Substitutions in a minibinder against bacterial TsaB

The target is TsaB, the dimerization subunit of the bacterial tRNA threonylcarbamoyltransferase complex: MFLFINTSENKKLTAALVSDKRAVLDKINLEINQNHSEKLLPAVEKILKRNKIVLKDLAGVGVAAGPGSFTGVRVGVAATNALGFALDIPVVGVKCEKGKNLIREAFGNFEAGKFSRPAMPVYKI

The starting binder has 89 residues: MKKETREEFRDLFVIALQLLRIGVDAEKVFNYLKAEAERIAGDDDDEQFAVLKAFKKFFEDNGGSDSESDAEDVVDSAEAFEEYLKKNQ

The site is largely helical, with a nonpolar patch (target Leu41, Val75, Ala78, Ala79, Ala82, Leu83 and Phe85) bordered by charged Glu38, Glu45 and Arg74. The binder's helix 1 covers most of it, helix 2 lies against target Phe85 and Ala86, and helix 4 reaches target Glu38. All structures and binding effects described here are computed, not measured.

1. What happens on changing binder aspartate 11 to proline and isoleucine 22 to valine? In helix 1, Asp11 forms a salt bridge with target Arg74 and touches Val75, while Ile22 meets target Glu45 and Leu55. Predicted affinity decreases from the start, and no reliable pose emerges. Proline probably disrupts the helix as well as removing the charge, though valine may contribute.

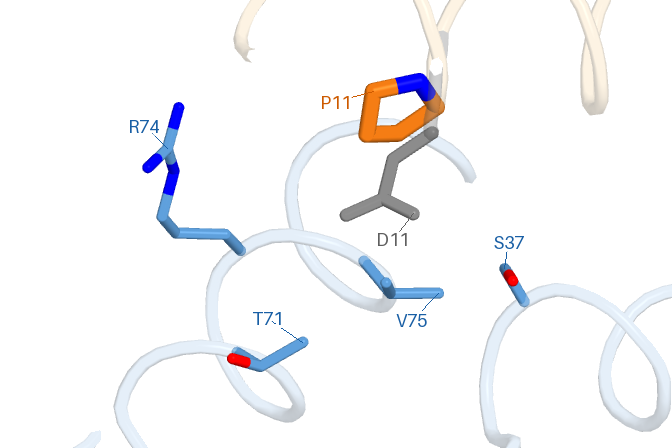
Binder aspartate 11 to proline, with the old side chain gray, the new one orange, and target Ser37, Thr71, Arg74 and Val75 blue. Here and below, any dashes link polar atoms that lie close in one sampled model; the text follows the consensus of the predictions, so the two can differ.

2. What about binder arginine 10 to serine with aspartate 11 to serine? Arg10 grazes target Ser37 and Glu38, and Asp11 pairs with target Arg74. The variant comes out behind in the prediction and cannot be placed with confidence. Losing the Asp11 charge, as in variant 1, is a plausible cause.

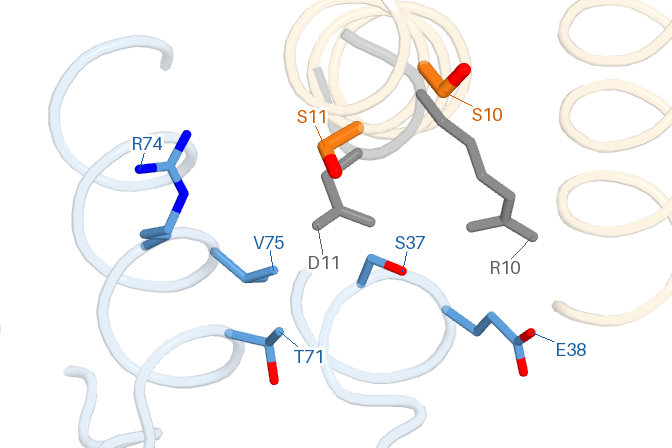
Binder arginine 10 and aspartate 11 to serine, with target Ser37, Glu38, Thr71, Arg74 and Val75.

3. Does changing binder alanine 71 to histidine matter? This helix 4 alanine has no consistent target contact. Predicted affinity stays about level, so the starting design remains the running best. Histidine finds no partner either, which probably explains the result.

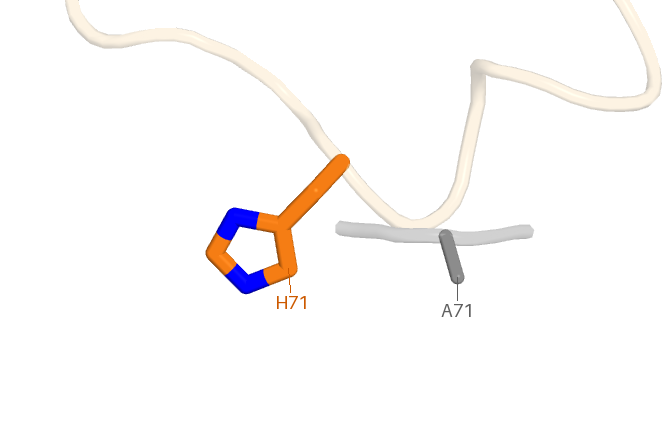
Binder alanine 71 to histidine, old binder overlaid on the new pose, with no target residue close enough to draw.

4. How does binder isoleucine 22 to methionine fare? Ile22 rests against target Glu45 and Leu55. The substitution is predicted to boost binding and gives a new running best. Methionine keeps both contacts and adds target Leu41, while binder Ile15, Leu19 and Ala71 gain target Leu41, Ala82 and Pro42, respectively. The longer, flexible chain seems to fit the nonpolar patch better, although binder Gln18 loses its hydrogen bond to the target Glu38 backbone.

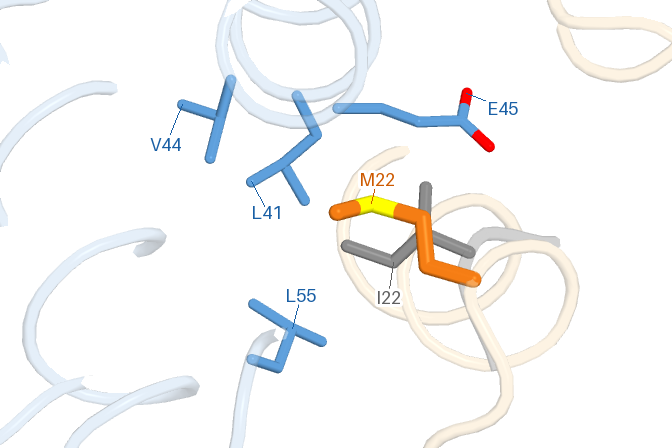
Binder isoleucine 22 to methionine, with target Leu41, Val44, Glu45 and Leu55.

5. What follows from binder glutamate 8 to tryptophan and leucine 19 to glutamate? In helix 1, Glu8 touches target Arg74, and Leu19 meets target Leu41, Ala82 and Leu83. Predicted binding hardly moves, and neither is kept. Tryptophan spreads across target Arg74, Val75 and Ala78, while glutamate retains leucine's neighbors. Extra packing may offset the cost of a charge in nonpolar surroundings.

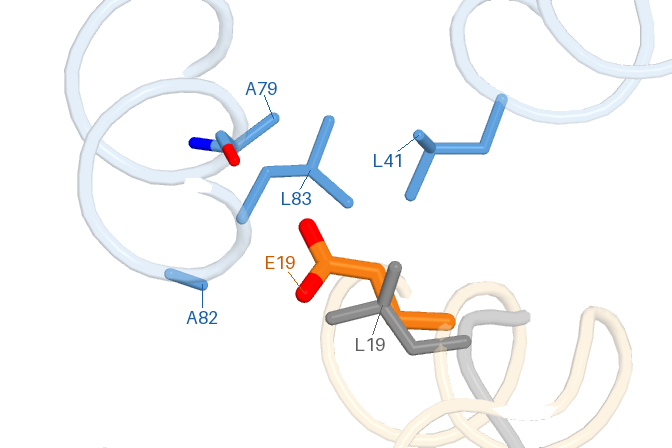
Binder leucine 19 to glutamate, with target Leu41, Ala79, Ala82 and Leu83.

6. What of binder glutamate 7 to tyrosine, arginine 10 to lysine and glutamine 18 to valine? Along helix 1, Glu7 brushes target Arg74, Arg10 now pairs with target Glu38, and Gln18 lies on target Leu41 and Pro42. Predicted affinity decreases sharply, leaving no dependable pose. Valine lacks glutamine's amide and suits helices less well, but the three effects cannot be separated.

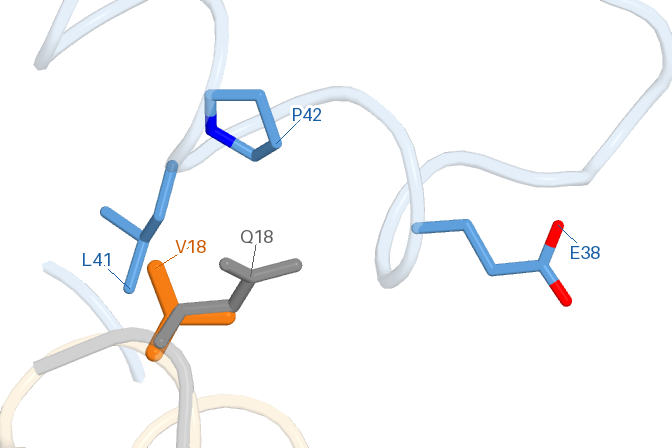
Binder glutamine 18 to valine, with target Glu38, Leu41 and Pro42.

7. What does binder arginine 21 to leucine do? Arg21, in helix 1, forms a salt bridge with target Glu45. The prediction is essentially unchanged, and the running best stands. Leucine makes no lasting contact, so the bridge appears dispensable, perhaps because binder Gln18 regains its hydrogen bond.

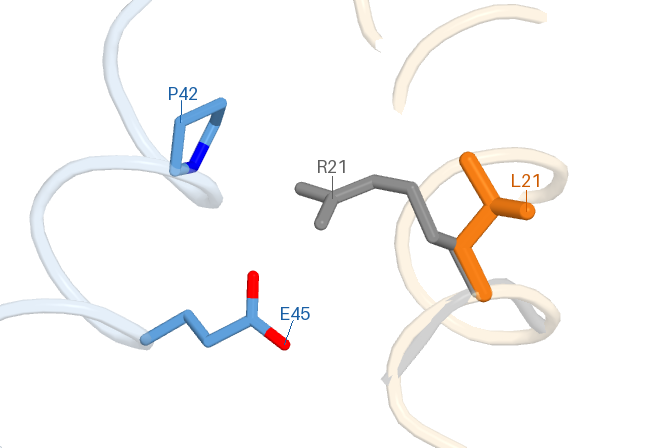
Binder arginine 21 to leucine, with target Pro42 and Glu45.

8. How do binder arginine 10 to aspartate and lysine 28 to leucine fare? Arg10 pairs with target Glu38, and Lys28, in helix 2, touches target Ala86. Together they are predicted to diminish binding. Leucine keeps the Ala86 contact, but aspartate has no partner and binder Met22 loses target Leu41. Repulsion between aspartate and target Glu38 may contribute.

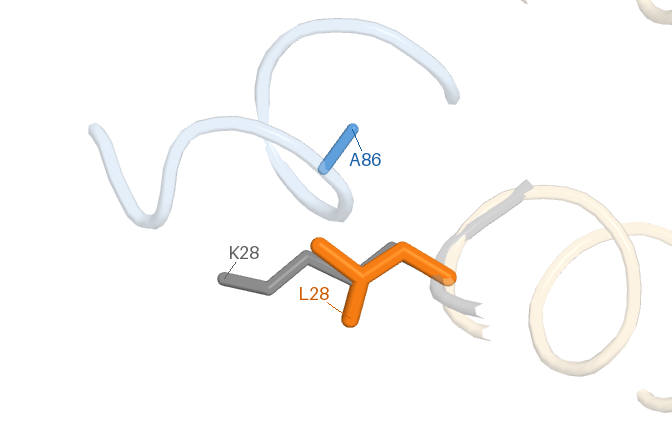
Binder lysine 28 to leucine, with target Ala86.

9. What comes of binder glutamate 4 to lysine, glutamate 7 to alanine and valine 14 to alanine? In helix 1, both glutamates skim target Arg74, and Val14 rests on target Ser37. The variant comes out far behind in the prediction. Lys4 and Ala14 make no steady contact, binder Asp11 loses its hydrogen bond to target Ser37, and binder Arg10 loses its bridge. Looser packing at Ser37 and less negative charge near Arg74 could both matter.

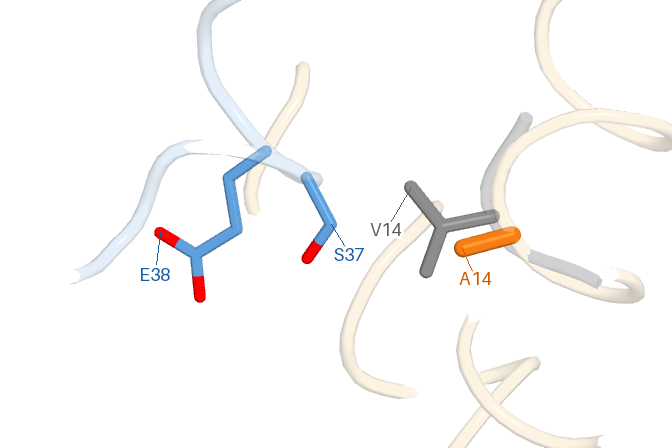
Binder valine 14 to alanine, with target Ser37 and Glu38.

10. And binder glutamate 4 to leucine alone? Glu4 only grazes target Arg74. Predicted affinity decreases. Leucine finds no stable partner, while binder Glu8 gains a salt bridge with Arg74, so the contacts do not explain the decline.

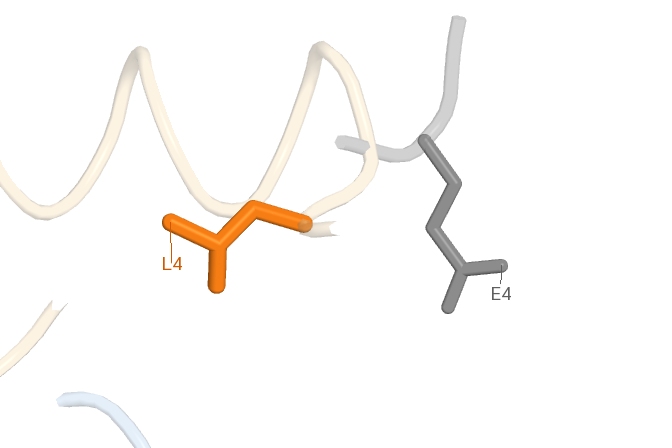
Binder glutamate 4 to leucine, old binder overlaid on the new pose, with no target residue close enough to draw.

11. What about binder glutamate 4 to arginine? This reverses the charge of the residue brushing target Arg74. The variant comes out about even in the prediction and is set aside. Arginine reaches target Phe70, possibly compensating for the less suitable charge.

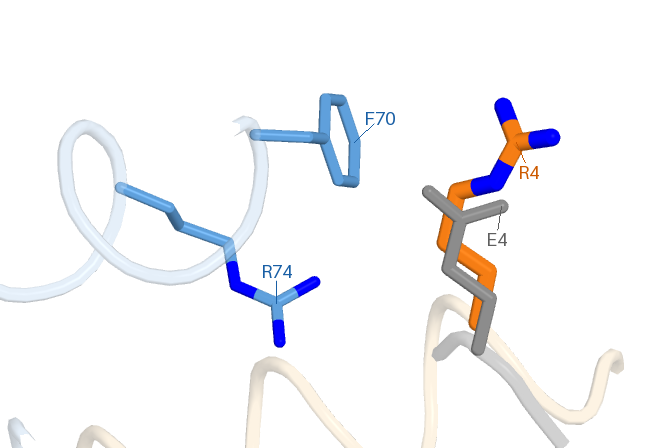
Binder glutamate 4 to arginine, with target Phe70 and Arg74.

12. Does binder lysine 28 to arginine make a difference? Lys28 sits against target Ala86. Predicted affinity holds steady, and lysine stays. Arginine keeps the contact and adds a hydrogen bond to the Ala86 backbone, which may be worth little in competition with water.

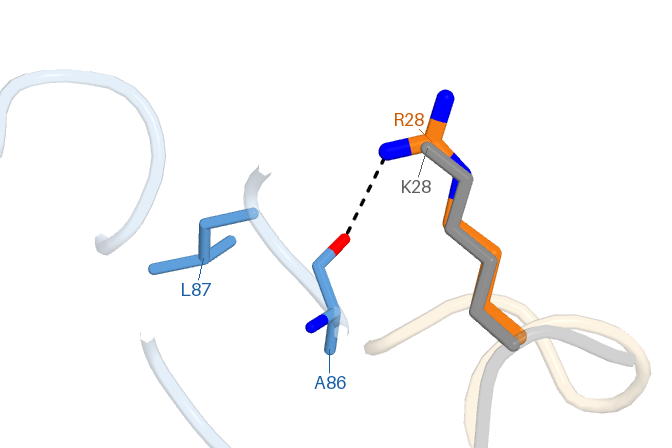
Binder lysine 28 to arginine, with target Ala86 and Leu87.

13. What is the effect of binder valine 75 to methionine? This helix 4 valine touches target Glu38. Predicted binding is much the same, so the running best stands. Methionine meets the same residue, while binder Arg10 loses its bridge to it, suggesting that this pairing is not essential.

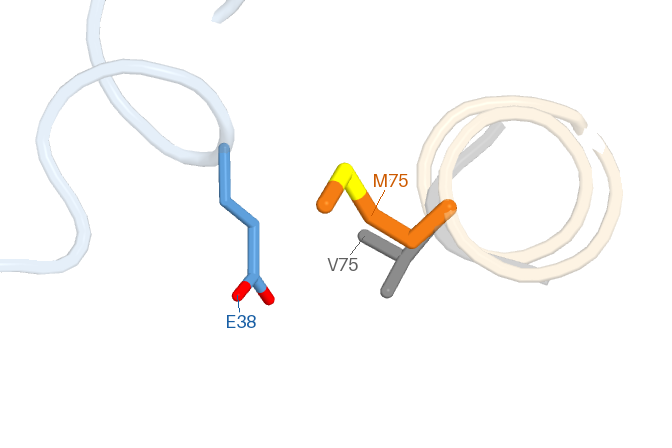
Binder valine 75 to methionine, with target Glu38.

14. How do binder glutamate 4 to glutamine, arginine 21 to phenylalanine and valine 75 to isoleucine combine? The old residues respectively graze target Arg74, pair with Glu45 and touch Glu38. The combination is predicted to diminish binding. Glutamine reaches target Phe70, phenylalanine scarcely meets Glu45, and isoleucine stays on Glu38. Binder Leu19 and Met22 lose target Leu83 and Leu41, respectively, so poorer central packing may be responsible.

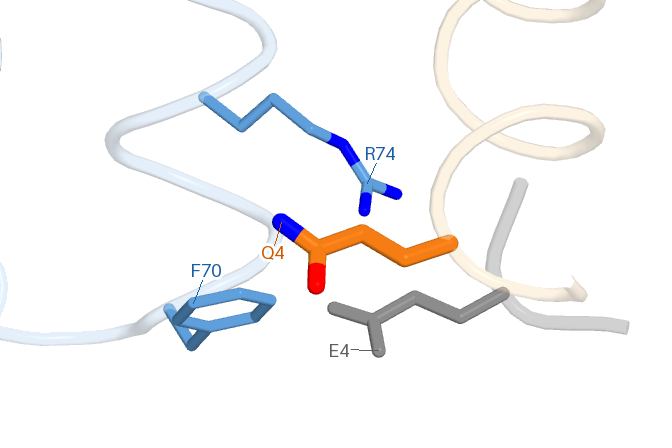
Binder glutamate 4 to glutamine, with target Phe70 and Arg74.

15. What happens with binder tyrosine 32 to phenylalanine and glutamine 89 to serine? Tyr32, in helix 2, hydrogen-bonds to the target Ala78 backbone and lies against Asn81, Ala82 and Phe85, while the binder's terminal Gln89 has no regular partner. Predicted affinity increases, and both substitutions enter the running best. Phenylalanine keeps the packing without the hydrogen bond, and serine stays unengaged. Not having to bury a hydroxyl may help, though neither substitution is tested alone.

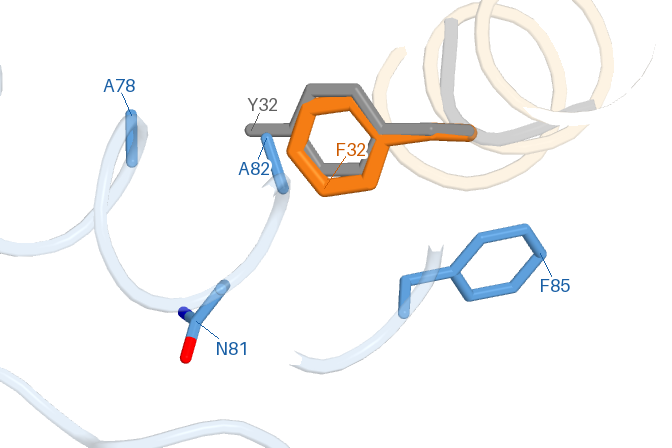
Binder tyrosine 32 to phenylalanine, with target Ala78, Asn81, Ala82 and Phe85.

16. What of binder glutamate 4 to threonine with phenylalanine 32 to methionine? Glu4 now touches target Phe70, and Phe32 covers target Asn81, Ala82 and Phe85. This pair comes out behind in the prediction. Threonine only brushes target Arg74, and methionine loses Asn81. Other contacts shift both ways, but a flat ring may suit this surface better than a flexible chain.

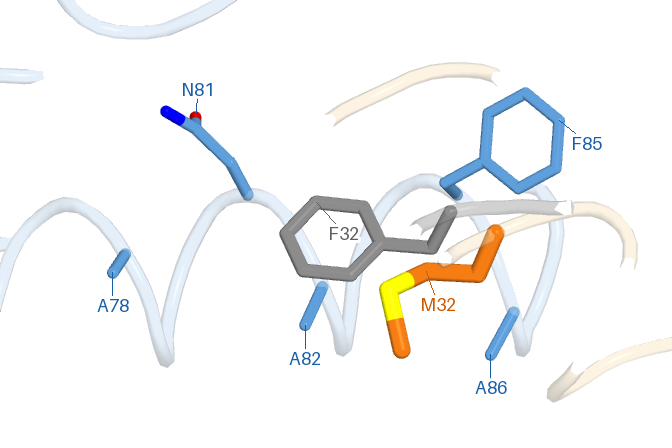
Binder phenylalanine 32 to methionine, with target Ala78, Asn81, Ala82, Phe85 and Ala86.

17. What do binder glutamine 18 to asparagine, valine 24 to alanine and serine 69 to alanine do? Gln18 meets target Leu41 and Pro42. In the binder's loops, Val24 skims target Leu55 and Ala86, and Ser69 has no persistent contact. The variant comes out ahead in the prediction and becomes the running best. The new residues keep the same contacts, while binder Met22 gains target Val44 and binder Lys28 loses a hydrogen bond to the target Ala86 backbone. Smaller side chains may let helix 1 settle closer, but no single substitution can be credited.

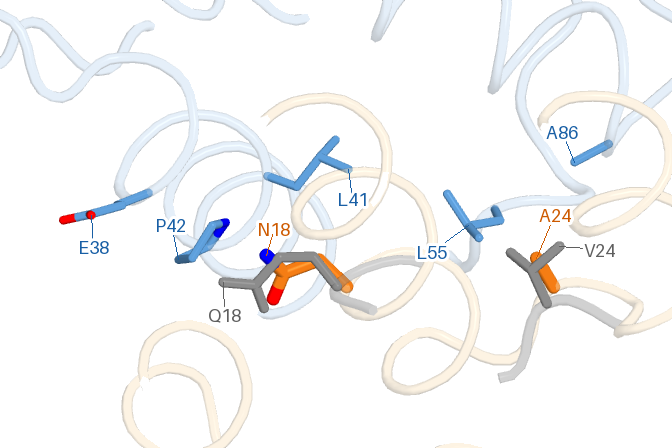
Binder glutamine 18 to asparagine and valine 24 to alanine, with target Glu38, Leu41, Pro42, Leu55 and Ala86.

The overall best is variant 17, which carries Asn18, Met22, Ala24, Phe32, Ala69 and Ser89. It comes out far ahead of the start in the prediction, with a confidently modelled interface.

Its sequence is: MKKETREEFRDLFVIALNLLRMGADAEKVFNFLKAEAERIAGDDDDEQFAVLKAFKKFFEDNGGSDSEADAEDVVDSAEAFEEYLKKNS

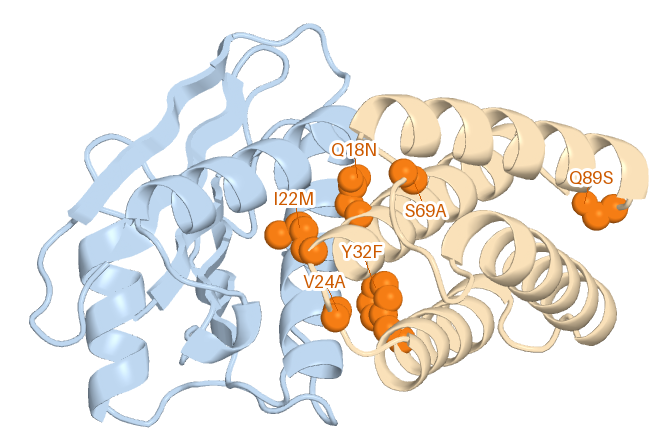
The whole final complex, with the target pale blue, the binder pale orange, and side chains that differ from the start as orange spheres.

The predictions favor a nonpolar center, with binder Ile15, Leu19 and Met22 around target Leu41, and binder Phe32 against target Asn81, Ala82 and Phe85. Methionine at 22 is the only gain isolated by a single substitution. Phenylalanine at 32 and a short amide at 18 are favored as parts of combinations. At the rim, the favored designs keep binder Asp11 between target Arg74 and Ser37, and binder Val14 on Ser37. The salt bridges from binder Arg10 and Arg21 seem more negotiable, and larger residues at binder positions 28, 71 and 75 bring no predicted gain.

The predictions disfavor leucine at binder position 4. With less certainty about the individual causes, they also disfavor combinations that replace Asp11, put an acid at 10, shrink Val14, place valine at 18 or remove the ring at 32.